The target is stringent starvation protein B from Alphaproteobacteria.

Target sequence: MNKETKFLDYNILIRENLLNVVKQALNKASDYGLSDGHHFYITFLTKFKGNNLPVYLNKEYPDNMMIVIENEYWNLKVLENHFLVDLKFKGKIETLKIMFNSLLSFVDPSVSFNLNLDVIGQEKSKINKTKKIQQNQKAKLENKSNIIYFKPNKD

Starting binder: MRDFPFYNALDDDGKRGFRALVREFAQAKREGSFNQTDPVNGYYALMQRARKELSFAEIGALAPAFMDDLRRGIRRAQ

The two are predicted to dock like this:
Amino acid sequence: MNKETKFLDYNILIRENLLNVVKQALNKASDYGLSDGHHFYITFLTKFKGNNLPVYLNKEYPDNMMIVIENEYWNLKVLENHFLVDLKFKGKIETLKIMFNSLLSFVDPSVSFNLNLDVIGQEKSKINKTKKIQQNQKAKLENKSNIIYFKPNKD
Amino acid sequence: MRDFPFYNALDDDGKRGFRALVREFAQAKREGSFNQTDPVNGYYALMQRARKELSFAEIGALAPAFMDDLRRGIRRAQ
């Protein structure tokens, strides 16, 4: 059985509460601006129902894309189910409407804060962490840093 | 050697991809069209292909190191 019907789905409950954290962070930025080096990397499903993006962005990034809210953003507004933000792309200022339910990740590097908002990706991350723990028994002798190394091939 | 900690951790294919991004966005900066969202999505595409075991959040956590190295590379290309 690869799927279980649950009385409680804690992944959904957790995701809903994590989205409230994102709303509060964005509201604070909207109300007061960003300070103390805070800035946001936000990844979302591009063609999610209710999102509104320029057509060329949907064509270039048909599955998902990331935005950065740091120095050049305007008119950040947080609503019940989405936020609005103006960002610069290819020399043009574009207004984006992004549904909170489309979010996949929220990262604030200034305080090493990151949220995994992808329910399916959360399951993949658990699988990868289990595999990574097994690999870590081998890698403990080779790598003690926080640096993640790309390894494209195995022998 | 250069102080490029994200770049130095890449394999040869990743290093080639990074250098191509530096060239592209150095040109965008000369033209006044540079925006950090554009290169970060190139980074995301690279990492999703090269590090399929990472979640979106894990890839996102590495984006600042990428952006620091990219900005440094762009300055040197000017």

All structures and effects on binding here are a model's predictions, plausible but unmeasured.

## T37L/G60M

What do T37L in binder helix 3 and G60M in helix 4 do together? They are expected to hurt. Thr37 lies against target Ile67 and Phe89 and hydrogen-bonds to the Val68 backbone, while Gly60 grazes target Met66 and Val107. The variant cannot be placed reliably, so neither substitution can be singled out.

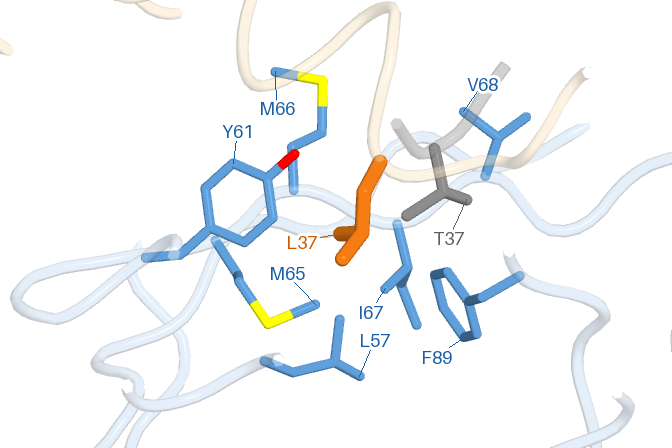
T37L near target Ile67, Val68 and Phe89, with the old side chain gray, the new orange and target residues blue. These views use one predicted model apiece and draw its polar contacts as dashes; the text counts only contacts that most of the models share.

## N35S

How does the starting binder respond to the loop substitution N35S? It is expected to bind much more strongly, and this variant becomes the current lead. Asn35 engages only target Lys88. Serine contacts Lys88 and Phe89, trading a hydrogen bond to the Lys88 backbone for bonds to those of Lys90 and Gly91. The shorter side chain may let the loop settle: the binder shifts, and its Gln36 gains bonds to target Asn71 and Glu72.

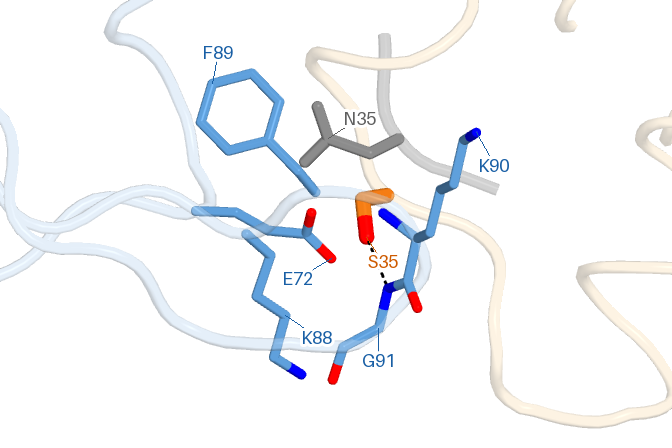
N35S beside target Lys88, Phe89, Lys90 and Gly91.

## L54Y

What follows from L54Y, in the loop before helix 4? The expected result is a weaker binder than the current lead. Leu54 only brushes target Lys124, whereas tyrosine meets target Phe150 in a shifted pose. That new contact does not explain the loss.

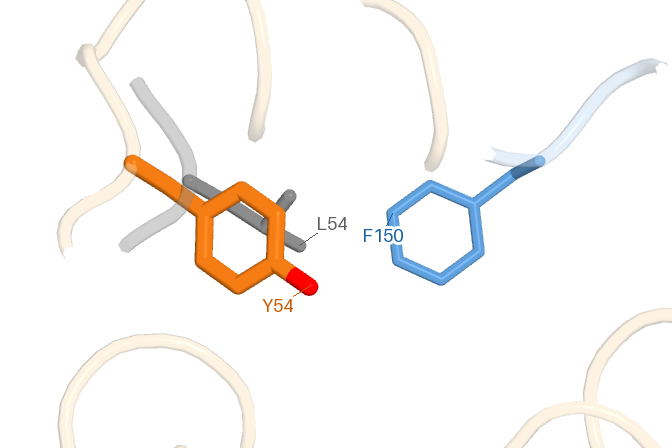
L54Y with target Phe150.

## T37I

Does it matter if T37I replaces a hydroxyl with hydrocarbon? It is expected to hurt badly. Thr37 rests against target Ile67 and Phe89, but isoleucine leaves the binder's placement uncertain. A larger, wholly nonpolar group may fit poorly so near the target's backbone.

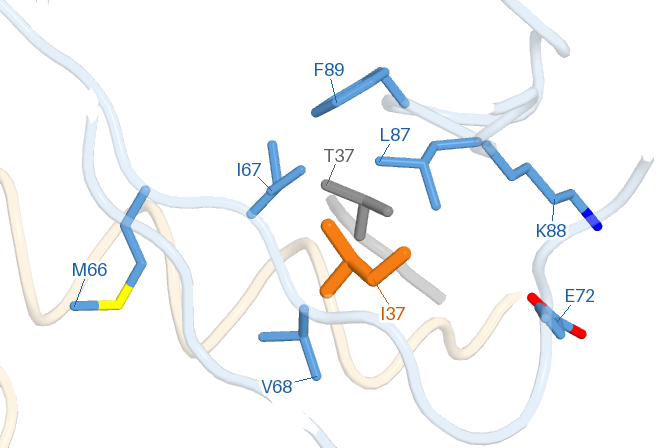
T37I among target Ile67, Val68 and Phe89.

## K52Q

What happens when K52Q removes a charge from a binder loop? Binding is expected to weaken. The pose moves, but neither residue keeps a steady hold on the target, so the contacts offer no explanation.

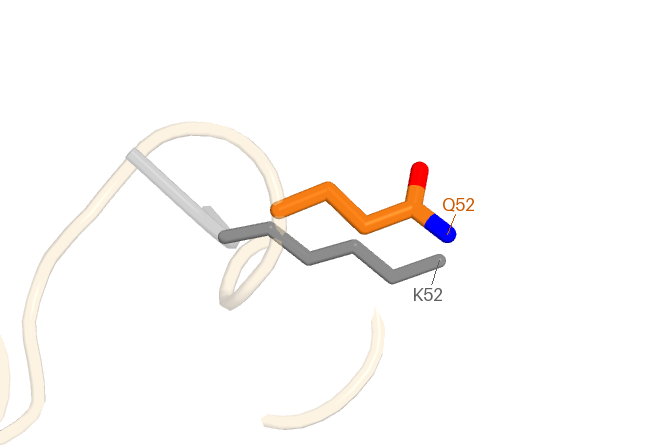
K52Q, with the old binder overlaid on the new pose and no target residue close enough to draw.

## T37A/D38E

How does helix 3 take T37A/D38E? This variant is expected to be a far weaker binder. Ala37 keeps target Phe89 but loses Ile67. Glu38 retains aspartate's hydrogen bond to the target Lys90 backbone but no longer presses against Phe89 or Lys90. Binder Ser35 and Gln36 each lose a hydrogen bond too, suggesting that the pair unsettles the adjoining loop.

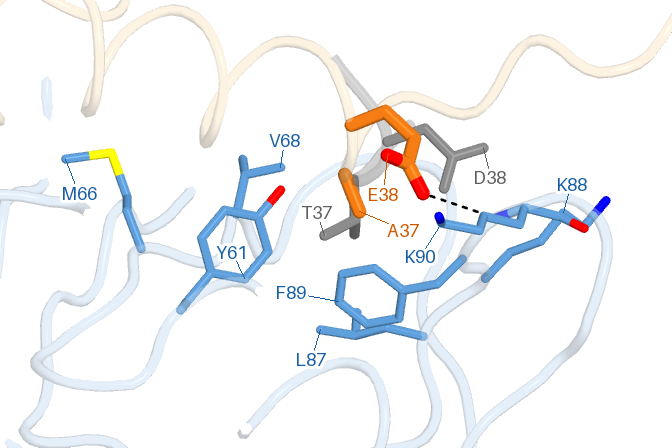
T37A/D38E near target Val68, Phe89 and Lys90.

## S33Y

What does an aromatic ring do in the loop, with S33Y? It is expected to hurt. Ser33 shares a backbone-to-backbone hydrogen bond with target Gly91, whereas tyrosine merely skims Lys90 and Gly91 in an altered pose. Its bulk may displace the loop.

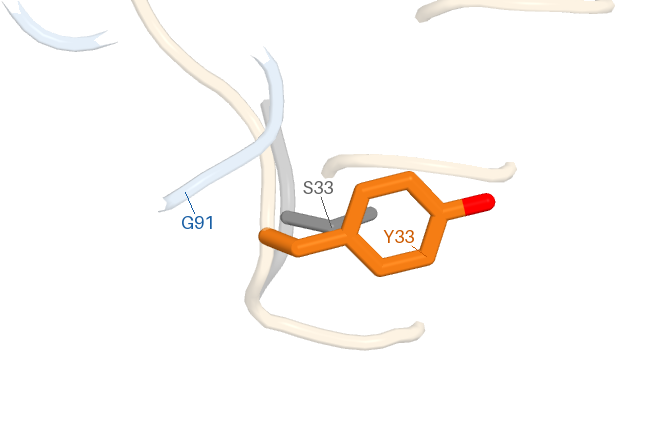
S33Y near target Gly91, with the old binder overlaid on the new pose.

## Q36K

How does a positive charge fare in the same loop, with Q36K? Much weaker binding is expected. Gln36 fits against target Val68, Glu70 and Glu72 and hydrogen-bonds with Glu70, Asn71 and Glu72. Lysine manages only a glancing contact with Asn71. Although this patch is acidic, charge apparently cannot replace an amide that both donates and accepts hydrogen bonds.

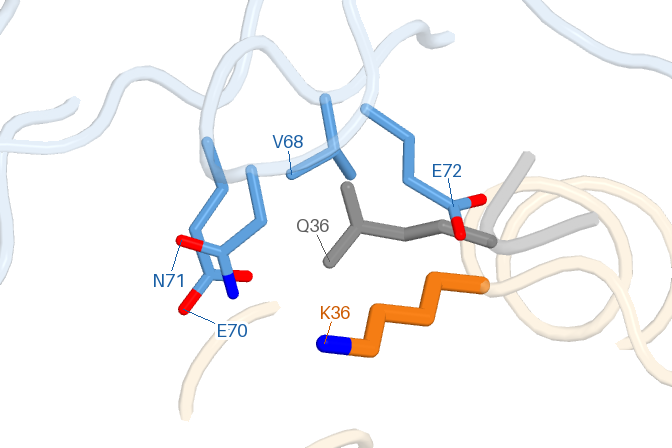
Q36K beside target Val68, Glu70, Asn71 and Glu72.

## S33T/T37N

What comes of pairing S33T with T37N? Together they are expected to help greatly, and both join N35S in the current lead. Thr33 gives up the backbone bond to target Gly91. Asn37 loses target Ile67, keeps Phe89 and hydrogen-bonds to the Val68 backbone, as Thr37 does in the starting binder. That bond plausibly drives the gain, but neither substitution is tested alone.

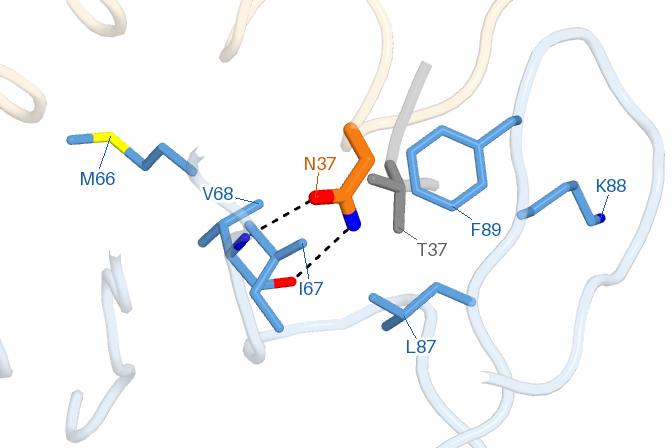
T37N among target Ile67, Val68 and Phe89.

## Y44L

What is the effect of Y44L, farther along helix 3? The variant is expected to be a stronger binder and becomes the current lead. Leucine covers the same target residues as tyrosine, Thr43, Asn64, Met65 and Met66, without the hydrogen bond to Asn64. The smaller side chain may improve the seating, since binder Tyr43 now reaches target Met66 and the backbone of binder Phe56 bonds to target Ser105.

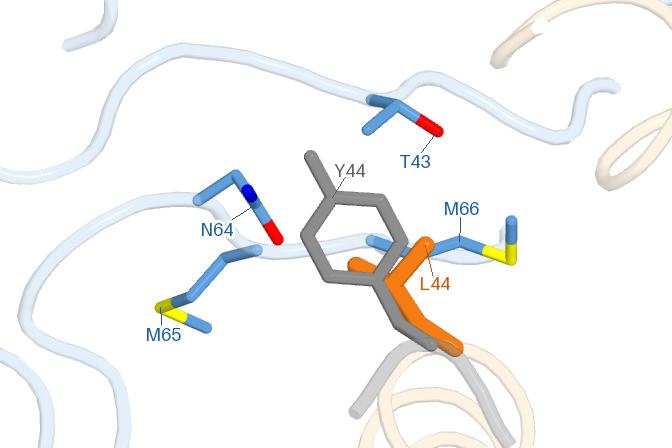
Y44L against target Thr43, Asn64, Met65 and Met66.

## D38Y/A61E

How do D38Y in helix 3 and A61E in helix 4 combine? They are expected to hurt severely. Tyr38 still touches target Lys90 but loses aspartate's bond to that backbone and its contact with Phe89. Binder position 61 hardly reaches target Val107 and Asn114 either way. This points toward D38Y, though the pair leaves the blame unresolved.

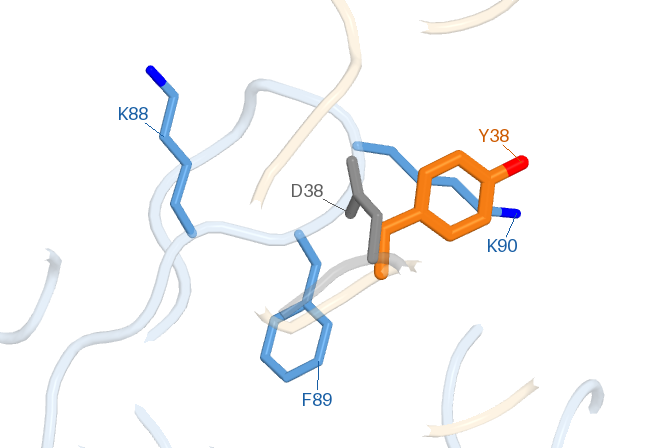
D38Y beside target Lys88, Phe89 and Lys90.

## N41E

What if N41E exchanges an amide for an acid in helix 3? A much weaker binder is expected. Asn41 contacts target Tyr61 and Met65 and hydrogen-bonds to the Met66 backbone. Glutamate keeps only Tyr61 of these, adding a bond to it through its own backbone, and approaches target Glu60. Charge repulsion probably compounds the loss of the Met66 bond.

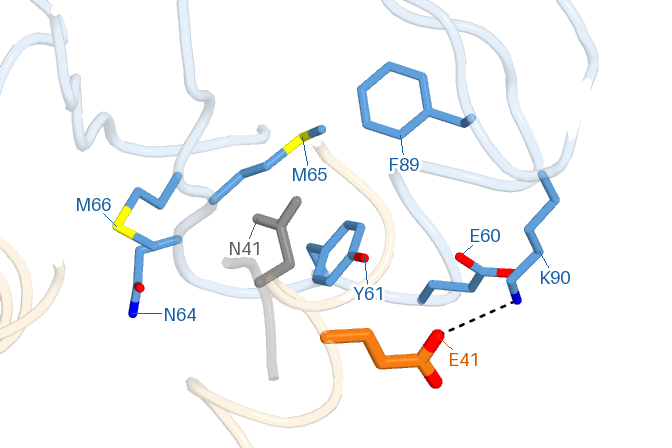
N41E near target Glu60, Tyr61, Met65 and Met66.

## E53D

Does shortening a loop side chain with E53D matter? It is expected to make little difference, and the current lead stands. Glu53 scarcely meets target Lys132 and aspartate has no lasting contact, so there seems little to lose.

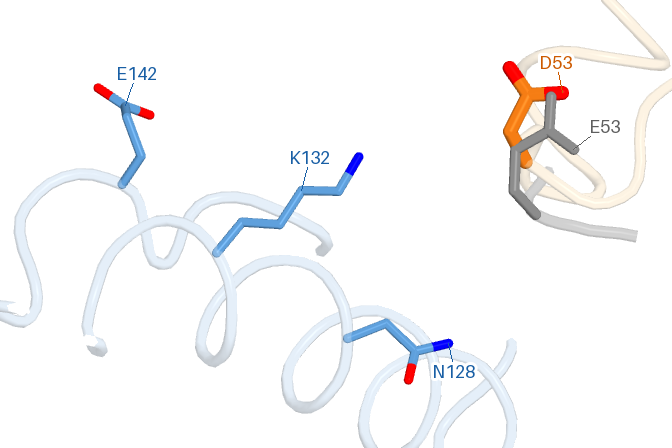
E53D with target Asn128, Lys132 and Glu142.

## F56Y

What does the added hydroxyl of F56Y do in helix 4? Binding is expected to stay about the same, so Phe56 remains. Both rings sit against target Thr43, Asn64, Leu104 and Asp118. Tyrosine gains a hydrogen bond to target Asn64 but loses the backbone bond to Ser105, perhaps an even trade.

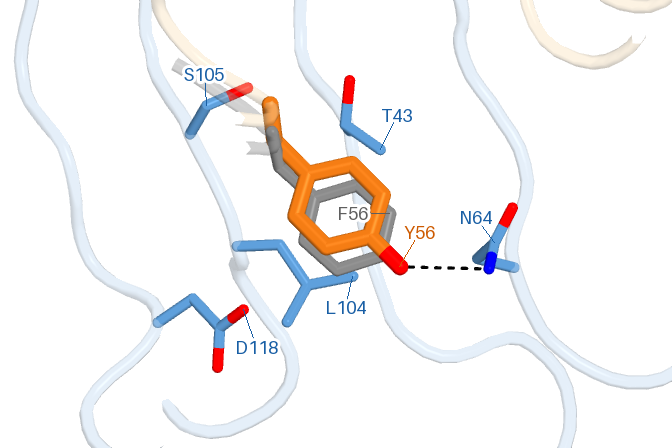
F56Y among target Thr43, Asn64, Leu104, Ser105 and Asp118.

## S35F

How does the loop respond to S35F? The substitution is expected neither to help nor to hurt appreciably, and Ser35 stays. Phenylalanine keeps target Lys88 and replaces serine's bond to the Gly91 backbone with packing against Gly91 and Glu72. Broader contact may offset the lost bonding, so small size is not the only solution here.

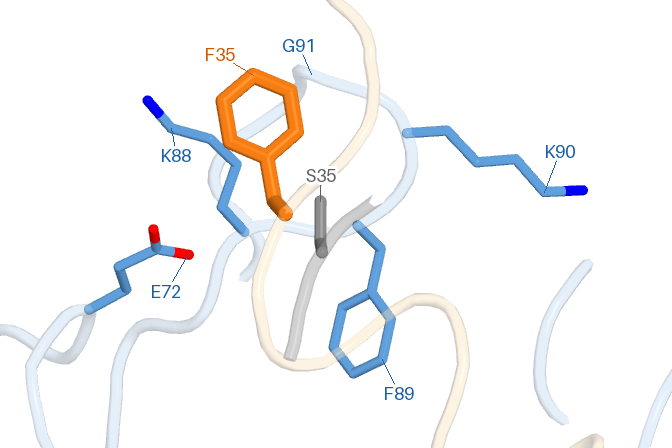
S35F beside target Glu72, Lys88 and Gly91.

## N41W

What happens when N41W puts a large ring on helix 3? It is expected to hurt. Tryptophan spreads over target Glu60, Tyr61 and Phe89 but forfeits asparagine's Met65 contact and Met66 backbone bond. Glutamate loses these too, which suggests that they matter more than added surface.

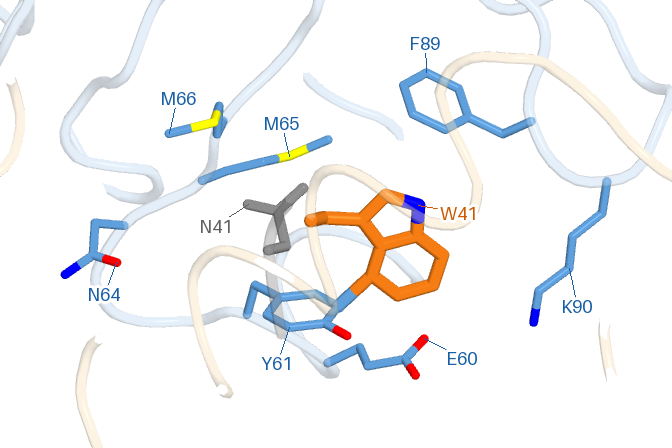
N41W near target Glu60, Tyr61, Met66 and Phe89.

## What the predictions favor

The best design overall carries S33T/N35S/T37N/Y44L and is expected to be a far stronger binder than the start.

Final sequence: MRDFPFYNALDDDGKRGFRALVREFAQAKREGTFSQNDPVNGYLALMQRARKELSFAEIGALAPAFMDDLRRGIRRAQ

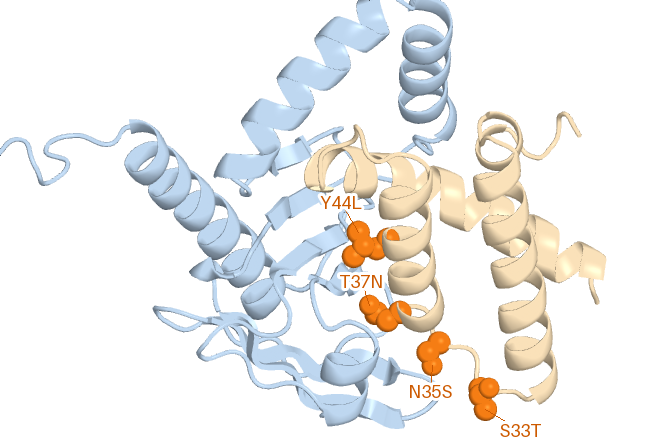
The final complex, with the target pale blue, the binder pale orange and side chains that differ from the start as orange spheres.

The predictions favor compact polar side chains that hydrogen-bond to the target's backbone: binder Gln36 to target Asn71 and Glu72, Asn37 to Val68, Asp38 to Lys90, and Asn41 to Met66. At binder position 35, serine is preferred to asparagine, with phenylalanine about equal to serine.

Nonpolar packing completes the modelled interface. Binder Val40, Tyr43 and Leu44 gather around target Met66, with leucine favored over tyrosine at 44. Binder position 56 accepts phenylalanine or tyrosine against target Leu104, while binder Ala63 and Pro64 cover target Tyr41.

The predictions argue against lysine at binder position 36, isoleucine at 37, and glutamate or tryptophan at 41. Leucine or alanine at 37 and larger residues at 38 also look unfavorable, though they appear only in paired substitutions. Even at the binder's margins, tyrosine at 33 or 54 and glutamine at 52 are expected to weaken binding.